# Mutating a minibinder against a DUF1062 protein

The target was a DUF1062 domain-containing protein from Eubacteriales, possibly just one domain of it. Its site combined strands, loops and a helical patch, mixing hydrophobic and positively charged side chains.

Target sequence: MSCFNRYRWELVPNNLPVVKRSCPKCKCKTSFINTEKFRVNANKNNIDVWLIYQCEKCKSTWNMAIYERVNPREIDKEEYKSFLSNDKDLVKMYSFDIGIYRKNKAEVILENISYKVNKYIIEEGFINADSIITITTKFPLEIRMDKFLSDNLNLSRSKVKFMIDNGYINSNSSNKLMKVKIVNSIELYVKNL

Starting binder, 63 residues: MERNKTIPVAETLEEFERLLASGQEFNLPPGPNGDGELTEEEIEELVEMFEAAKRVERERRRR

Here is the predicted structure of the unmutated complex.
């Protein structure tokens, strides 16, 4: 028995972001769906890599630039192999990279992403012990912490906000109800009330 | 199809190394574009061409 319950929550997105853009064939703004496929071109000393999106209505393609005319030495062997094989983890990594959408001047829609949370008990505490929750991810994600905790602790959003505001829920990165970027992990302390 | 000379596509590792050494512009075969899948052997060959390009460029810079 320990002074704390210790948990690890592995965060896995269930779906990929969509891109909103004008479709030239449909002549209106539509959702472009991530095909989970890369396109790779090589021309001597220049590598181009795109992530392919398709209009949900007409299937017209839009290719989002990942690499534009880069030297092969900037891409290691394993990343290149992953592009050629459409590696699912690499697809997810680029699909959630806010900077790549900004570079492509693309409007990414993140609000409809749902997550699976794989919950593991690392250590059990005494009855009524406080909890330490380590949230882990394979790639950087941004989440709404108030909604996330409400869903996963089975508390109302107002109860979660109360606990955050009074230090009963705290983290090593933020005390606010806002988007929280998780690079590898974030550690939360949750007081048992 | 002809525009200021056709840019060749290296079909084999040997052809790739020849074209790279000549200094000509050329392309590797394209990767997947949603219409088909590369076999593991095809991926390995493309990876070898990619690594060979790095080695040849490195050697050219030393001279």
């Amino acid at each position: 028995m320990s002074c704390f319950n210790r948990y690890r929550w592995e965060l896995v997105p269930n779906n990929l972001p969509v891109v909103k853009r004008s479709c030239p064939k449909c002549k209106c703004k539509t959702s472009f769906i991530n095909t989970e496929k890369f396109r790779v071109n090589a021309n001597k000393n220049n590598i181009d890599v795109w992530l392919i999106y398709q209009c949900e209505k007409c299937k017209s393609t839009w290719n989002m630039a990942i690499y534009e005319r880069v030297n092969p030495r900037e891409i290691d062997k394993e990343e290149y192999k992953s592009f050629l094989s459409n590696d699912k983890d690499l697809v997810k990594m680029y699909s959630f990279d806010i900077g790549i959408y900004r570079k492509n001047k693309a409007e990414v829609i993140l609000e409809n992403i749902s997550y699976k949370v794989n919950k593991y008990i690392i250590e059990e505490g005494f009855i009524n012990a406080d909890s330490i929750i380590t949230i882990t991810t394979k790639f950087p994600l941004e989440i709404r912490m108030d909604k996330f905790l409400s869903d996963n602790l089975n508390l109302s959003r107002s109860k979660v906000k109360f606990m955050i505001d009074n230090g009963y829920i705290n983290s090593n990165s933020s005390n606010k109800l806002m988007k929280v970027k998780i690079v590898n992990s974030i550690e939360l302390y949750v007081k048992n009330l | 199809m002809e525009r200021n000379k056709t840019i060749p596509v290296a079909e084999t590792l040997e052809e790739f190394e020849r074209l790279l050494a000549s200094g000509q512009e050329f392309n590797l075969p394209p990767g997947p574009n949603g219409d088909g899948e590369l076999t593991e052997e095809e991926i390995e060959e493309l990876v070898e061409m990619f690594e060979a390009a790095k080695r040849v460029e490195r050697e050219r810079r030393r001279r």

A binder loop ran along target V40 and A42, while the binder's second helix lay across target P72 to S85. All structures and outcomes here were computed, and no affinity was measured. Each candidate was made from the running best and compared with it.

## P32L and F50I

Binder P32 grazed target F38, R39 and L84, while F50 nestled among target I47, P72, I75 and Y80. Mutating both decreased predicted affinity, and no reliable pose emerged. Isoleucine may have underfilled the ring's hydrophobic seat, but losing the loop's proline could also have hurt.

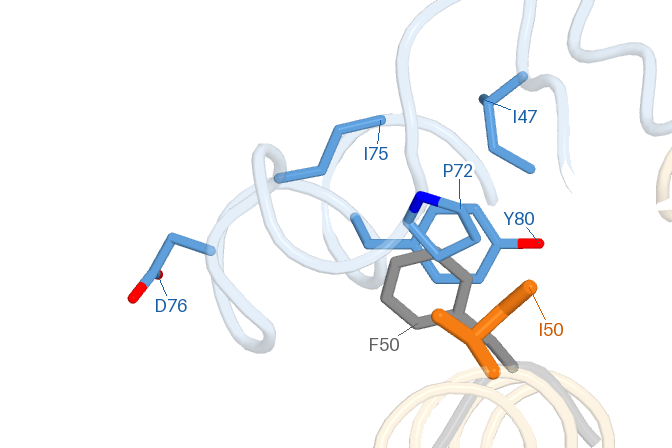
F50I near target I47, P72, I75 and Y80, with the old side chain gray, the new one orange and target residues blue. In every panel, a dashed line is a polar contact in that particular model; some don't hold up in repeat predictions, and the text doesn't count them.

## L20Y

L20, in the binder's first helix, had no lasting target contact. Tyrosine brought a predicted gain and joined the running best. It packed against target N45 and formed backbone hydrogen bonds with it, probably extending the interface.

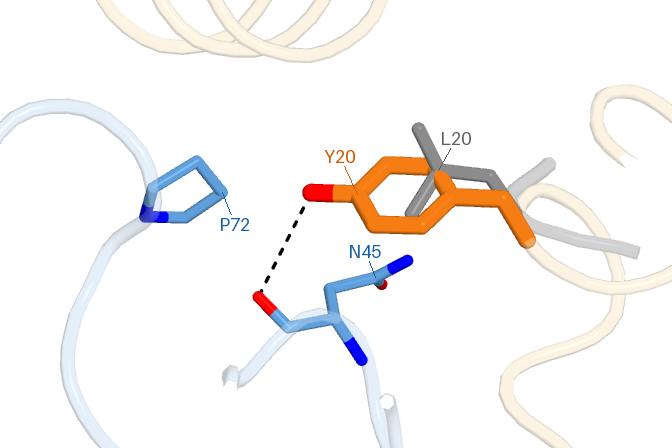
L20Y near target N45 and P72, with the old binder overlaid on the new pose.

## E2W and E51Y

Binder E2 made no regular contact, and E51, in the second helix, rested against target K77. The result was a large predicted loss, with no dependable pose. Removing an acid beside a lysine was a plausible cause, though the mutations were not separated.

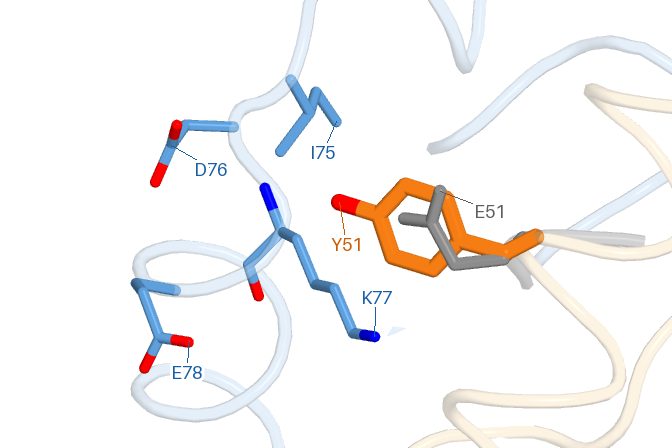
E51Y beside target K77 and its neighbors.

## Q24V and V47W

The binder's loop residue Q24 brushed target A42, N43 and K44; its helical V47 packed against target K77, Y80 and K81. This candidate was predicted to bind far worse and could not be placed reliably. Tryptophan may have crowded the helix contact, although Q24V could have contributed.

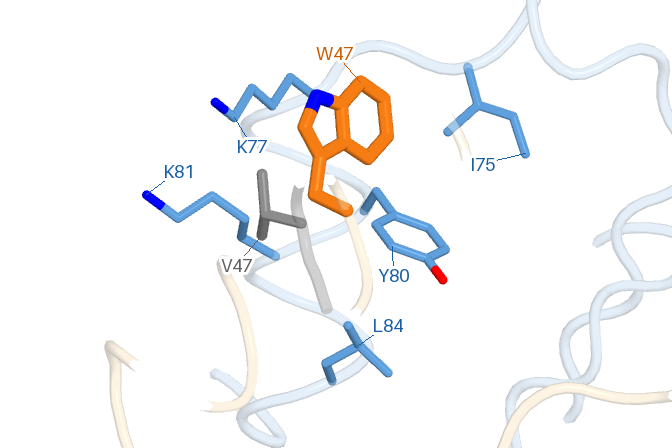
V47W among target K77, Y80, K81 and L84.

## N27K

Binder N27, in the loop, lightly touched target R39, V40 and N41. Predicted affinity decreased with lysine, and the pose became uncertain. Such faint contacts offered little explanation.

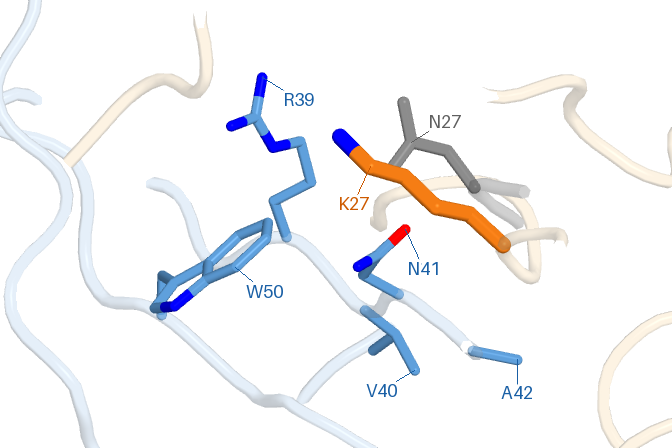
N27K near target R39, V40 and N41, with the variant overlaid on the earlier pose.

## E44P and E51N

Binder E44 formed a salt bridge with target K81, and E51 lay against target K77. Predicted affinity decreased sharply, leaving no trustworthy pose. Both mutations removed acids facing lysines, and proline may also have distorted the helix.

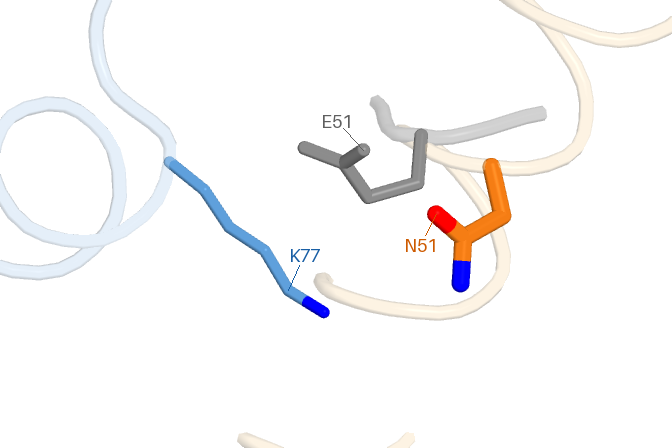
E51N beside target K77.

## E51R

This candidate changed only binder E51, the neighbor of target K77. A large predicted loss followed, again without a settled pose. The positive arginine presumably forfeited an attraction to the lysine and added repulsion.

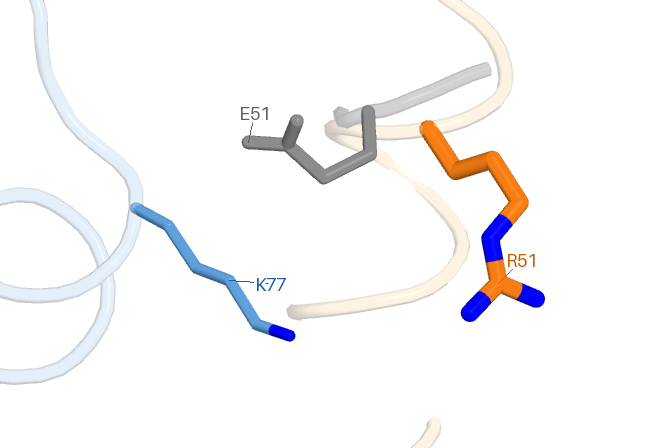
E51R beside target K77, with the variant overlaid on the earlier pose.

## G36D and K54Q

Binder G36 had no consistent contact. K54, in the second helix, packed against target P72 and R73 and hydrogen-bonded to the backbone of I75. The pair was predicted to bind better, and both mutations were kept.

The pose shifted. Q54 hydrogen-bonded to the backbones of target P72 and I75, while D36 stayed out of steady contact. Binder N27 reached target N43 and K44, and binder P32 met target L84. A neutral donor may have suited this basic surface, but either mutation could have helped by making the binder more negative.

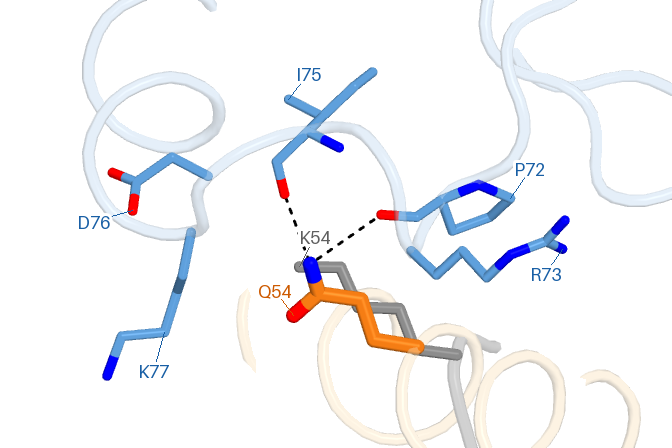
K54Q near target P72, R73 and I75.

## I43E and R61H

In the binder's second helix, I43 packed against target K81, L84 and S85, and R61 sat against the like-charged target R73. The candidate showed a predicted loss. H61 hydrogen-bonded to R73, but E43 retained only L84, and binder D35 lost its salt bridge to target K37. Poorer hydrophobic packing may have outweighed any relief from repulsion.

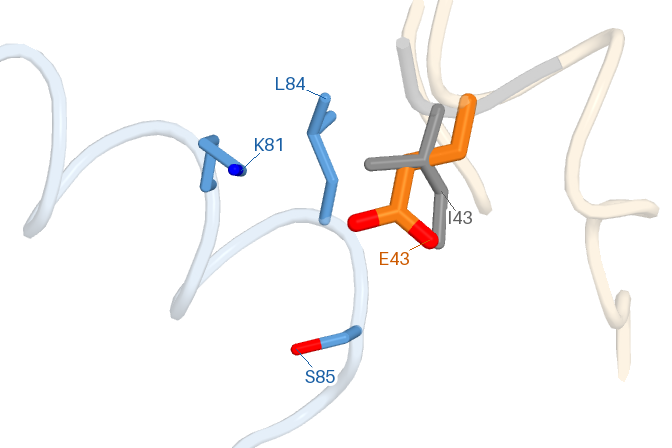
I43E near target K81, L84 and S85.

## G34P

Binder G34, in the loop, skimmed target K37 and I52. With proline, predicted affinity decreased. P34 packed against I52 and made a backbone hydrogen bond to K37, and binder E57 reached target P72, so the contacts did not explain the loss.

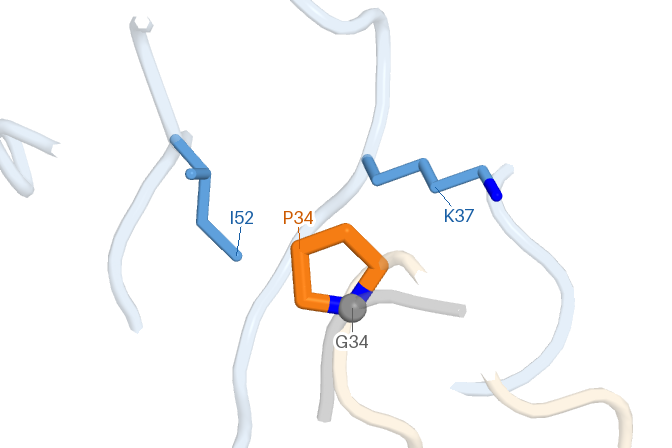
G34P near target K37 and I52.

## E57Q

Binder E57, in the second helix, packed against target N71 and hydrogen-bonded to it. The amide version was predicted to bind worse. In a shifted pose, Q57 touched N71, P72 and R73 without that bond. Binder Y20 regained target N45, but binder E25 lost its salt bridge to target K44. The negative charge had probably been useful near R73.

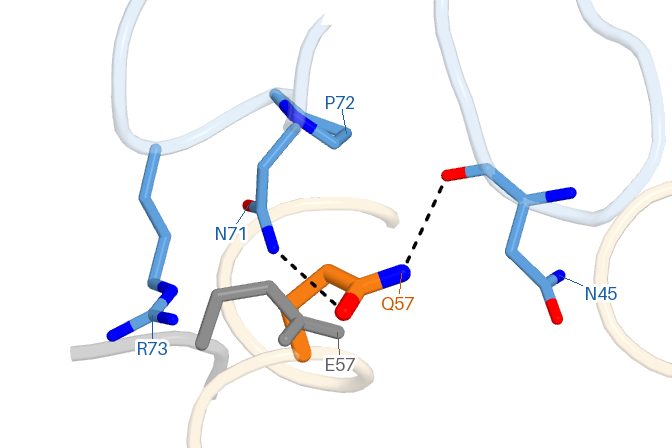
E57Q near target N71, P72 and R73.

## E51M

By now binder E51 both packed against target K77 and formed a salt bridge with it. Methionine gave a large predicted loss and no credible pose. Together with the earlier substitutions here, this suggested that packing could not replace the negative charge.

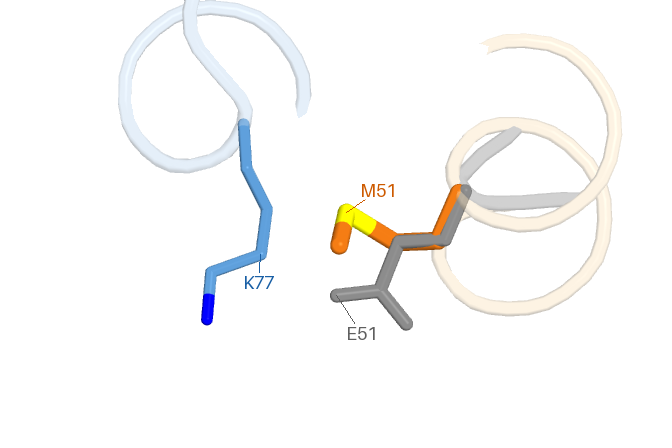
E51M beside target K77.

## G31S

The backbone of binder G31 hydrogen-bonded to that of target V40. Serine decreased predicted affinity. It kept that bond and added packing and side-chain hydrogen bonding to V40, while binder E57 gained a salt bridge to target R73. However, binder P32 left target L84, hinting that the loop sat better with glycine.

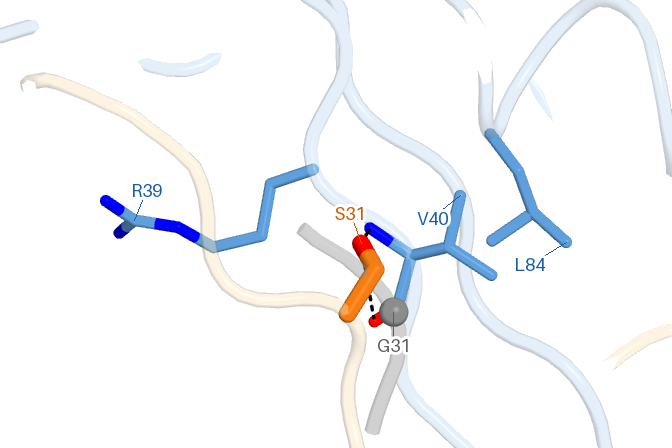
G31S near target R39, V40 and L84.

## L38M

Binder L38, in the loop, only grazed target L84. The mutation produced a predicted loss. M38 held no steady target contact, so the branched leucine may have supported this edge better.

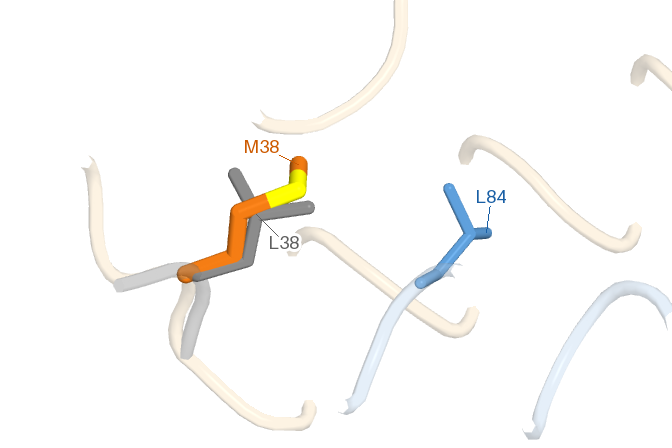
L38M near target L84.

## N27K

In the current running best, binder N27 packed against target N43 and hydrogen-bonded to it and to the K44 backbone. This time lysine increased predicted affinity and was carried forward.

K27 itself merely brushed target A42 and N43, and binder E25 lost its salt bridge to target K44. However, binder F26 now packed against K44, and binder L28 touched N43 and paired backbones with A42. The benefit likely came from a resettled loop, which the earlier design, lacking G36D and K54Q, may not have allowed.

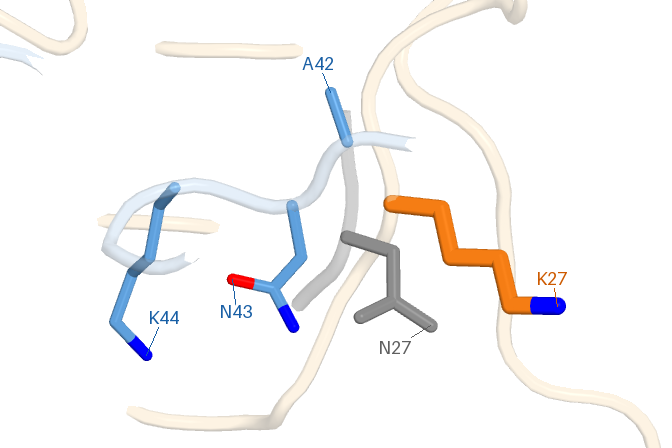
N27K near target A42, N43 and K44.

## G34P and V56A

Binder G34 lightly touched target K37, and V56, in the second helix, had no stable contact. Together the mutations gave a predicted gain, and both were kept.

P34 again engaged target K37 and I52, while A56 made no steady contact. Binder R58 gained a hydrogen bond to the target R73 backbone, though binder R60 approached that like charge and binder D35 lost its bridge to K37. Since proline had made the same contacts in a predicted loss, the difference could have come from V56A, the intervening N27K, or both.

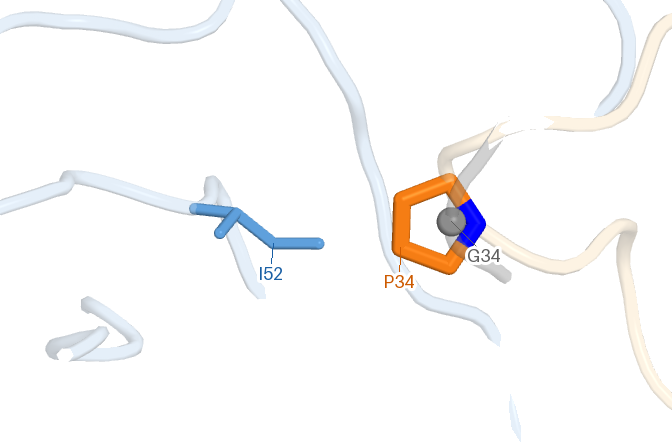
G34P beside target I52.

## The resulting design

The best design carried L20Y, N27K, G34P, G36D, K54Q and V56A. It was predicted to bind far better than the start, with a confidently modelled interface.

Final sequence: MERNKTIPVAETLEEFERLYASGQEFKLPPGPNPDDELTEEEIEELVEMFEAAQRAERERRRR

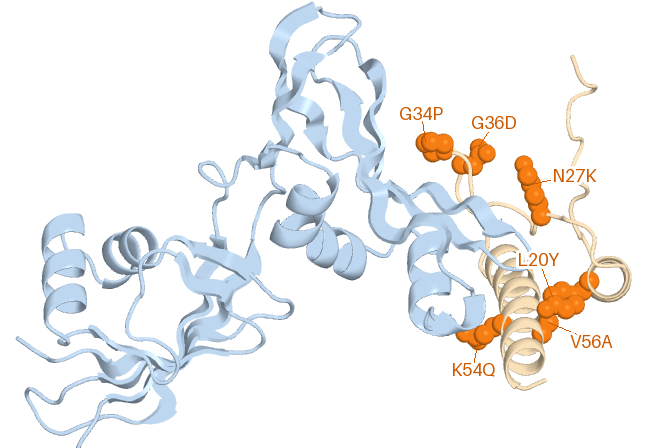
The final complex, with the target pale blue, the binder pale orange and mutated side chains as orange spheres.

## What this target wants

The predictions favored a helix with a hydrophobic center: binder F50 among target I47, P72, I75 and Y80, compact V47 against target K77 and K81, and I43 and L46 on target L84. Around it, they favored acids facing the target's positive charges. The clearest was binder E51 at K77, alongside E57 near N71 and R73 and, less certainly, E44 at K81. Neutral Q54 appeared to suit the target backbone at P72 and I75.

The predictions also favored a loop pairing backbones with the target, through binder F26, L28 and G31 to target K44, A42 and V40, with tyrosine at binder position 20 and leucine at 38. Binder K27 and P34 were favored only in some sequence contexts.

The clearest thing to avoid was replacing binder E51. Neutralizing E57 or adding a side chain at G31 also lowered predicted affinity. Bulk at 47, charge at 43, proline at 44 and a smaller residue at 50 looked risky, though each was tested only with another mutation.